# Tuning a nanobody against a DUF7793 protein

The target is a DUF7793 domain-containing protein from Myxococcota: MDEASTVTCTFRRDAQGVVHAVMRAGCEMTLADAKENVAMIFALGSSQRSRVLVDMRGVRSQTRDARQYFAGAEAEKATLAVALLIGSPVSRVLANFFLRLSPQRIPTALFTDEEAAIVWLVEQQA

The starting binder is a 114-residue nanobody: QVQLVETGGGLVQPGGSLRLSCTASGFTGSIDDGTWYRQAPGKQRELVAVIIGESGYTNYTDSVRGRFTISRDNTKNMVYLQMNSLKPEDTAVYYCNVNLSPSWGQGTQVTVSS

This is the structural model for those sequences.
């Protein structure tokens, strides 16, 4: 299973092992959604930490506890590095919120260009 | 630390059935997420089935969809994989994971007679 979906996201794992999590257009994420999405990333990563591209361009909102969960210790179990792909003012605000809360051990960066995000991700070491 | 023990594997004829069990211990709370992976000789470990979140959302790899069913029992801290209509290509060591655990069990061997 290299592709999957949840209510709020679609997922694929590419040939380089990057997990792509694409937020569905207009999605509004709750804590339950955040937990489900992190669990899916972990499962697609073979229960290991992955380099993750999060495409936030479709997001409409995330609840406060969802935002805290993504930046918290449980989500850290699934990630080696996180690239946040933004495009809208909403996605920029939410991505900056995540960046400020993210554990310093997890390299995290914002991008507007998908190819640049993938190049950066594959350069991050375990 | 979470400990995982897979059981229920064995030798079965094509078209047969097996039920795998994953016993999870050493964690607090209930099973939120359960997964089954398999690894055939010389191949990478592949994701077979997931059961995720309080809603119990399930998904399967295409090769097992309609034949395998993942389930969980939080009163026993167990995850199951019911495998029906088994094929020789299902032959592998099967591994479970629970609640984002970094640990692996020893797995359980499933052999569909060839």

Every structure and outcome here is computed rather than measured. Numbering runs sequentially along each chain, without an antibody scheme.

The site centres on a target helix bearing Glu36, Ala39, Met40, Phe42 and Ala43, flanked by the target's N-terminus and its Ser46–Gln48 loop. The nanobody meets it with both its framework and its variable loops, the CDRs. Each round modifies the best design so far, called the template.

## Round 1: leucine 100 to tyrosine

This CDR3 swap is predicted to reduce affinity sharply. Leucine rests against the target's Ala39 and Phe42. The tyrosine variant has no reliable pose, so poor fit of the larger ring is only a guess.

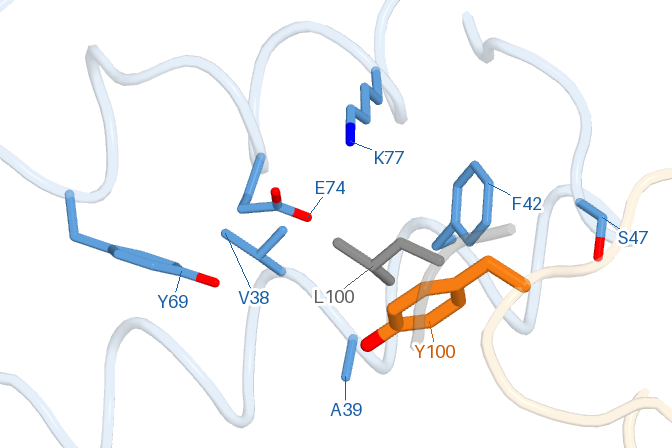
Leucine 100 (gray) to tyrosine (orange), with target residues in blue, including Ala39 and Phe42. Each close-up shows one of several predicted models, with close polar atoms joined by dashes; the text counts only contacts that most of the models share.

## Round 2: tyrosine 57 to arginine, leucine 100 to tyrosine

With this pair, predicted affinity falls below the template's. In CDR2, position 57 trades the target's Ser5 and Met40 for Val7. The binder's Tyr100 keeps leucine's partners, but its framework Tyr37 loses hydrogen bonds to target Ser47, which may contribute.

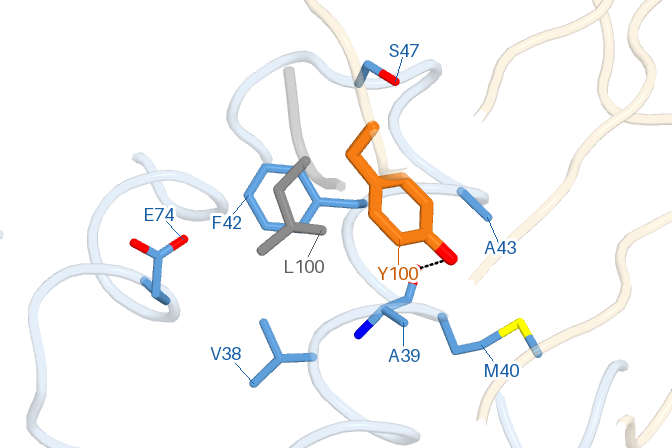
Leucine 100 to tyrosine, near target Ala39, Phe42 and Ser47.

## Round 3: aspartate 33 to phenylalanine

This CDR1 swap yields a binder expected to grip far less firmly. The ring keeps aspartate's contact with target Ala39 and also reaches Lys35, so the contacts leave the drop unexplained.

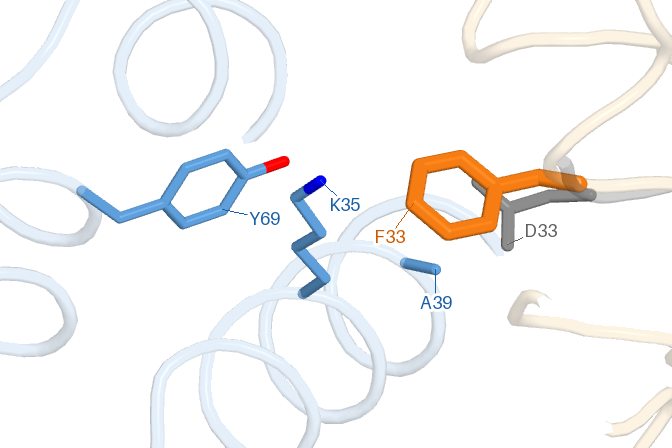
Aspartate 33 to phenylalanine, with target Lys35, Ala39 and Tyr69.

## Round 4: aspartate 32 to phenylalanine, leucine 100 to tyrosine

The modelled interface is much worse than the template's. CDR1's Asp32 has no lasting target contact to lose, and the variant cannot be placed reliably. The result resembles that of the tyrosine swap alone.

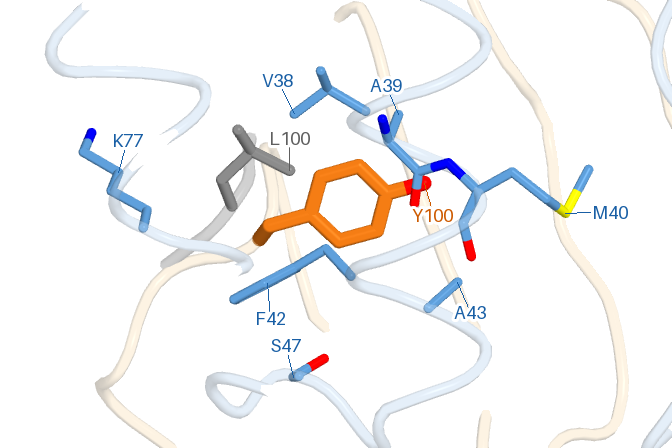
Leucine 100 to tyrosine, overlaid on the template's pose near target Ala39 and Phe42.

## Round 5: aspartate 33 to glycine, isoleucine 52 to valine

After these swaps, predicted affinity is far lower. Both original residues touch target Ala39, and CDR2's Ile52 also meets target Glu36. Shrinking both may remove useful packing, though no dependable pose confirms this.

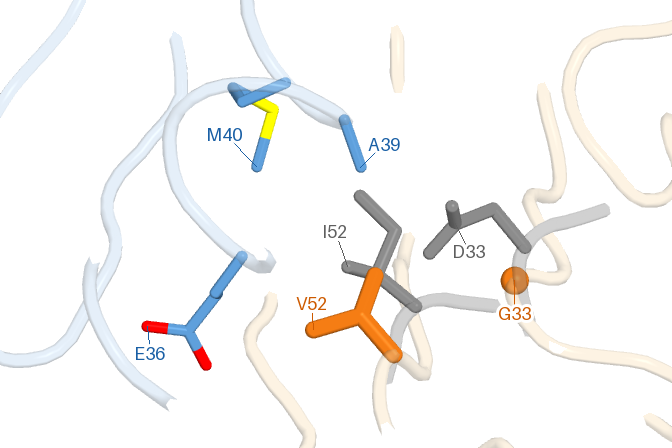
Isoleucine 52 to valine and aspartate 33 to glycine, with target Glu36, Ala39 and Met40.

## Round 6: aspartate 32 to phenylalanine, tyrosine 57 to arginine

This pair enhances predicted affinity and becomes the template. Position 32 still makes no steady contact, while position 57 moves from target Ser5 and Met40 to Thr6.

The binder's Val50 now meets target Met40, and its Asn59 touches target Ala4 and hydrogen-bonds to the Ser5 backbone. CDR2 may be seated better, but neither swap can take sole credit.

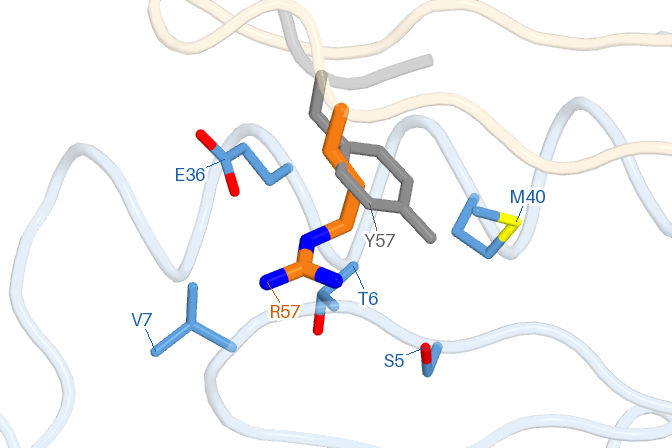
Tyrosine 57 to arginine, with target Ser5, Thr6 and Met40.

## Round 7: leucine 100 to tyrosine

Computed affinity drops far below the new template's. Here leucine reaches target Ala39, Phe42, Glu74 and Lys77, whereas tyrosine keeps only the first two. The binder's Tyr37 again loses its bonds to target Ser47, suggesting that the ring disturbs the wider fit.

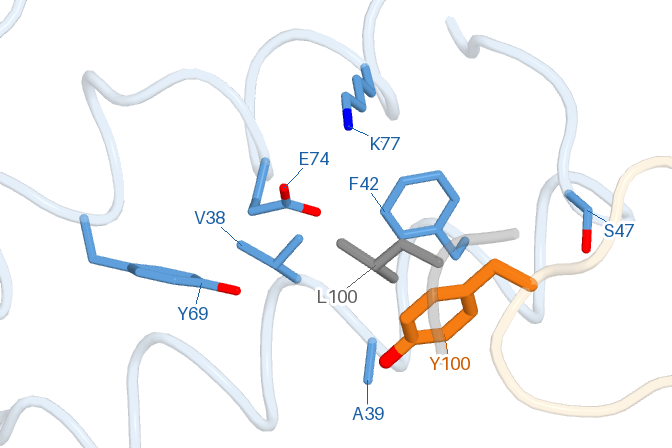
Leucine 100 to tyrosine, with target Phe42, Glu74 and Lys77.

## Round 8: isoleucine 52 to phenylalanine

The resulting binder is predicted to hold much less firmly. Phenylalanine keeps target Glu36, Ala39 and Met40 and adds Thr6. The binder's Arg57 gains a salt bridge to target Glu36, but Asp33, Val50 and Arg57 all lose packing, perhaps displaced by the ring.

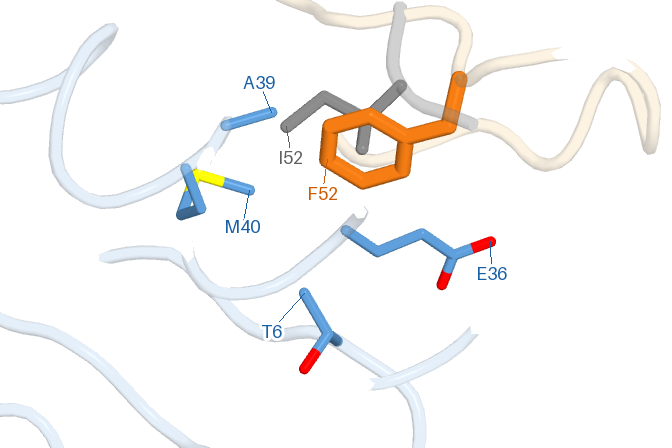
Isoleucine 52 to phenylalanine, with target Thr6, Glu36, Ala39 and Met40.

## Round 9: leucine 100 to asparagine

The predicted interface is far poorer than the template's. Of leucine's target partners, asparagine retains only Phe42, and the binder's Tyr37 loses its bonds to target Ser47. A short polar group seems no better suited here than a large ring.

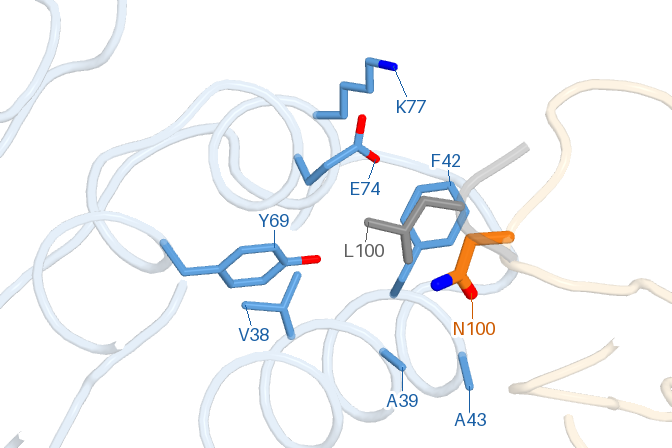
Leucine 100 to asparagine, with target Ala39, Phe42, Glu74 and Lys77.

## Round 10: glycine 53 to glutamate

After this CDR2 swap, expected affinity is much lower. Glycine just grazes target Glu36, so glutamate could bring charge repulsion or crowding. Without a trustworthy pose, both remain conjecture.

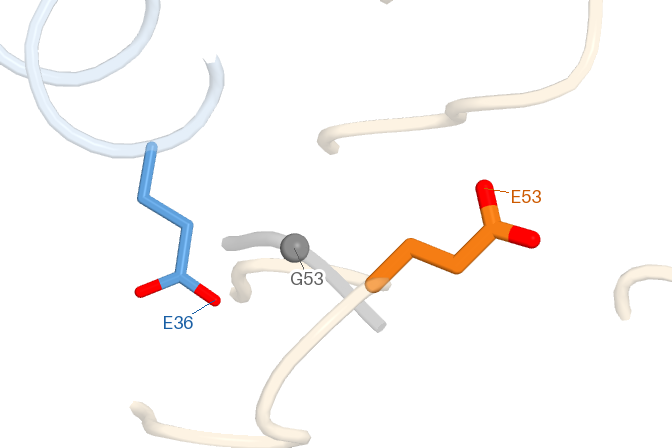
Glycine 53 to glutamate, overlaid on the template's pose beside target Glu36.

## Round 11: arginine 57 to histidine

Histidine greatly reduces predicted affinity. Arginine lies against target Thr6, and a shorter, mostly neutral ring may not replace it, although the variant's placement is too uncertain to tell.

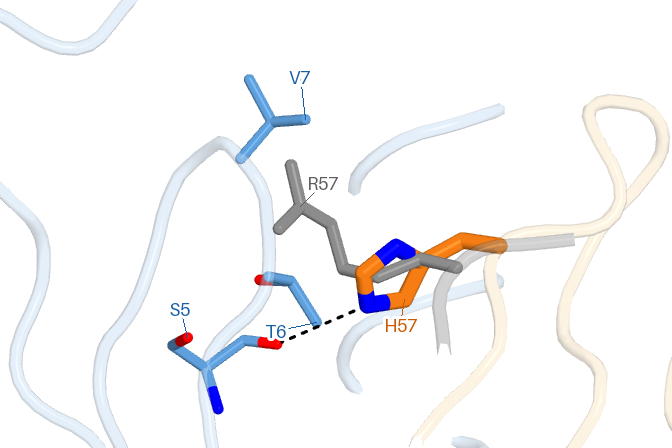
Arginine 57 to histidine, with target Ser5, Thr6 and Val7.

## Round 12: asparagine 99 to glycine

Predicted affinity improves over the template, and this CDR3 swap is kept. Both residues merely brush target Phe42, and the binder's Leu100 loses contact with target Ala39. The contacts do not explain the gain, though glycine may let the loop relax.

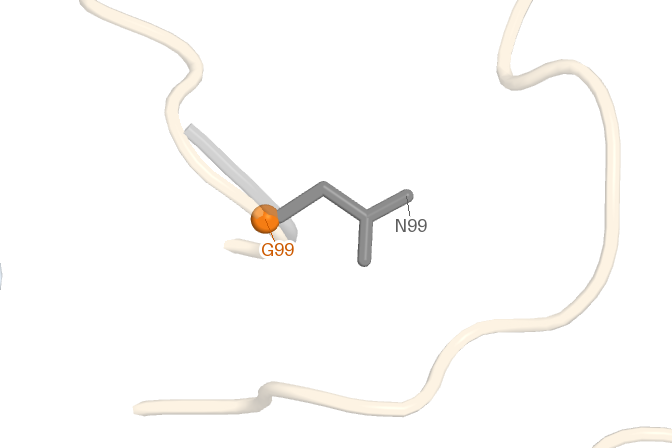
Asparagine 99 to glycine, with no target residue close enough to draw.

## Round 13: valine 50 to proline

This CDR2 variant is expected to grip about as firmly as the template, so valine stays. Proline preserves the contact with target Met40 and adds Met1. Either compact nonpolar residue seems to fit.

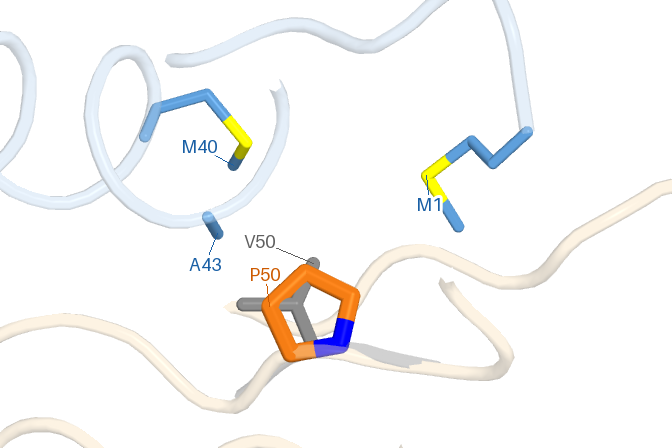
Valine 50 to proline, with target Met1, Met40 and Ala43.

## Round 14: serine 55 to glutamate

The modelled interface roughly equals the template's, and serine stays. In CDR2, serine only skims target Glu36 and glutamate finds no steady partner, which may explain the tolerance. Elsewhere, the binder trades some packing on target Met1 for a hydrogen bond to Asp2.

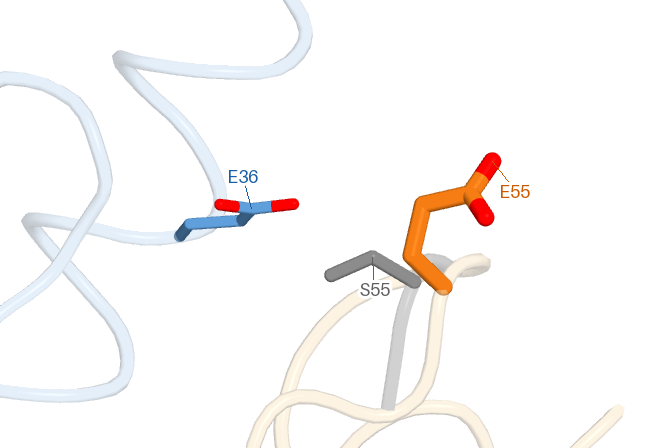
Serine 55 to glutamate, with target Glu36.

## Round 15: asparagine 97 to glutamate

After this CDR3 swap, computed affinity is far lower. Asparagine hydrogen-bonds to target Ser47. Glutamate is longer, charged and unable to donate such a bond, a plausible cause, though no reliable pose emerges.

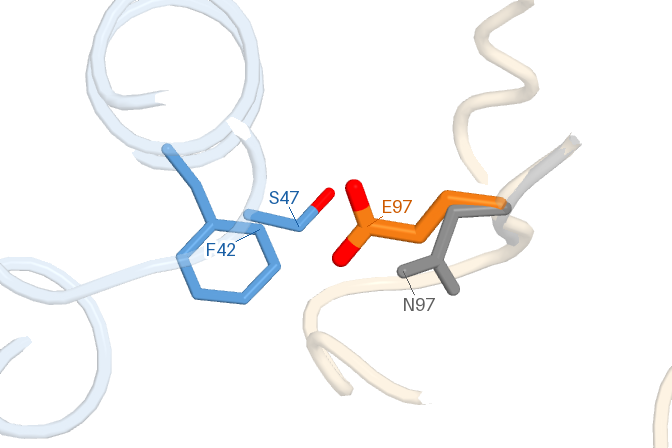
Asparagine 97 to glutamate, overlaid on the template's pose near target Phe42 and Ser47.

## Round 16: isoleucine 52 to asparagine, serine 101 to alanine

These swaps reduce predicted affinity. Position 52 keeps target Glu36 but loses Ala39 and Met40, while position 101 in CDR3 grazes target Phe42 and Ser47 as before. Lost nonpolar packing is the likelier cause, but the swaps are not tested separately.

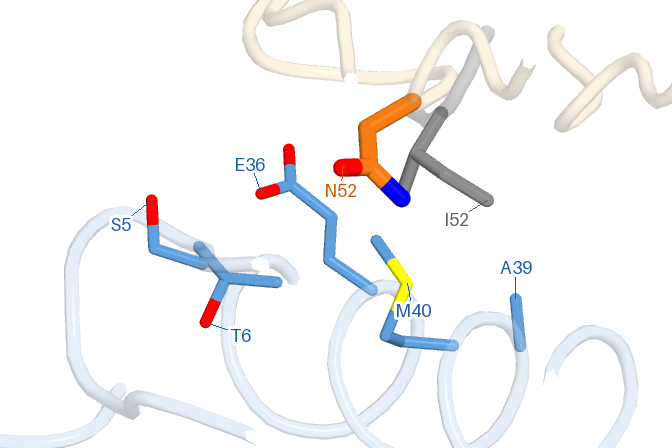
Isoleucine 52 to asparagine, with target Glu36, Ala39 and Met40.

## Round 17: serine 101 to asparagine

Modelled affinity rises above the template's, and the swap is carried forward. Like serine, asparagine hardly touches target Phe42 and Ser47. However, the backbone of the binder's neighbouring Pro102 gains a hydrogen bond to target Gln48, suggesting an indirect benefit.

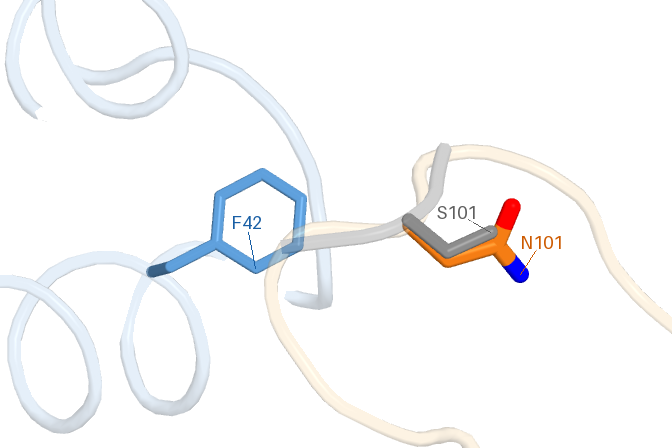
Serine 101 to asparagine, with target Phe42.

## Round 18: aspartate 33 to proline

Proline yields a binder predicted to hold about as firmly, so aspartate stays. Both rest on target Ala39, and contacts gained and lost elsewhere may cancel. Given the phenylalanine result, size seems to matter more than charge here.

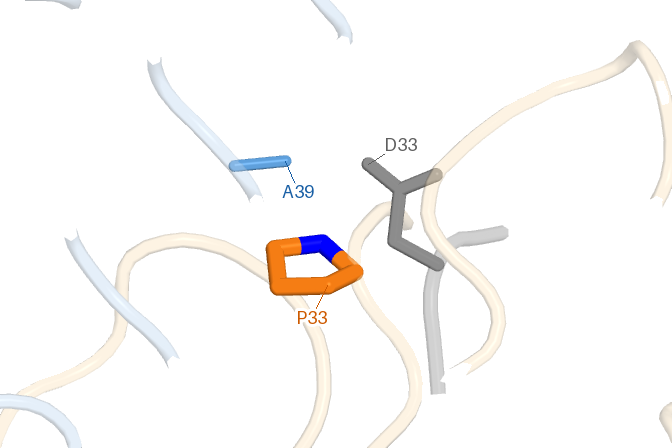
Aspartate 33 to proline, with target Ala39.

## Round 19: isoleucine 52 to tyrosine, proline 102 to aspartate

The computed interface is worse than the template's. Tyrosine gives up target Ala39 while gaining Thr6 and a hydrogen bond to the Ser5 backbone. Position 102 keeps its backbone bond to target Gln48.

The binder's Arg57 exchanges its hold on target Ser5 for Val7 packing and a Glu36 salt bridge. That may be a poor trade, though neither swap can be singled out.

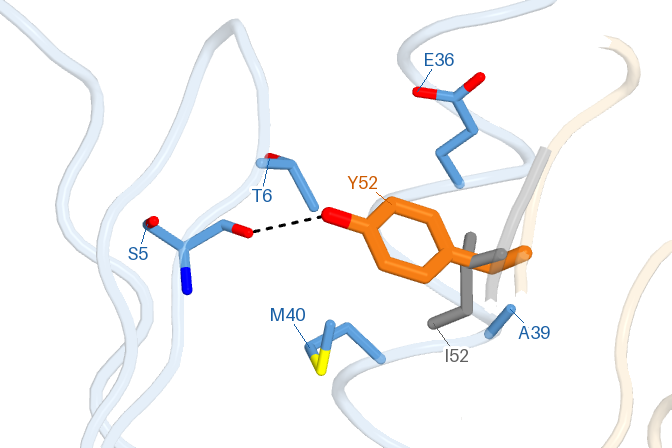
Isoleucine 52 to tyrosine, with target Ser5, Thr6, Glu36 and Met40.

## What this target wants

The best design combines aspartate 32 to phenylalanine, tyrosine 57 to arginine, asparagine 99 to glycine and serine 101 to asparagine. It has a confidently modelled interface and is predicted to bind far better than the start.

Its sequence is: QVQLVETGGGLVQPGGSLRLSCTASGFTGSIFDGTWYRQAPGKQRELVAVIIGESGRTNYTDSVRGRFTISRDNTKNMVYLQMNSLKPEDTAVYYCNVGLNPSWGQGTQVTVSS

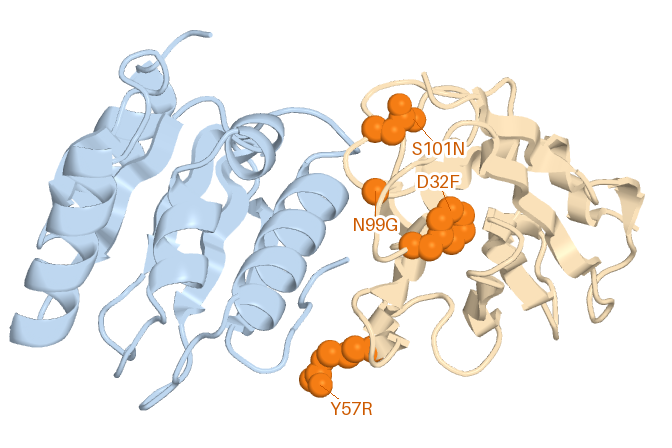
The final complex, with the target pale blue, the binder pale orange and the changed side chains as orange spheres.

Along the target helix, the predictions favor medium-sized, branched nonpolar side chains. The binder's Leu100 sits against target Val38, Phe42, Glu74 and Lys77, and its Ile52 covers target Glu36, Ala39 and Met40. Compact residues suit binder positions 33 and 50.

On the flanks, they favor hydrogen bonds. The binder's Arg57 and Asn59 engage target Ser5, its Tyr37 and Asn97 engage target Ser47, and its Pro102 backbone reaches target Gln48. Framework Leu47 and Trp104 add packing, while CDR3's Gly99 and Asn101 help with little direct contact, possibly through loop shape.

The predictions disfavor tyrosine or asparagine at binder position 100, phenylalanine at 33 or 52, histidine at 57, and glutamate at 53 or 97. Overall, they favor keeping the snug nonpolar centre and adjusting the loops around it.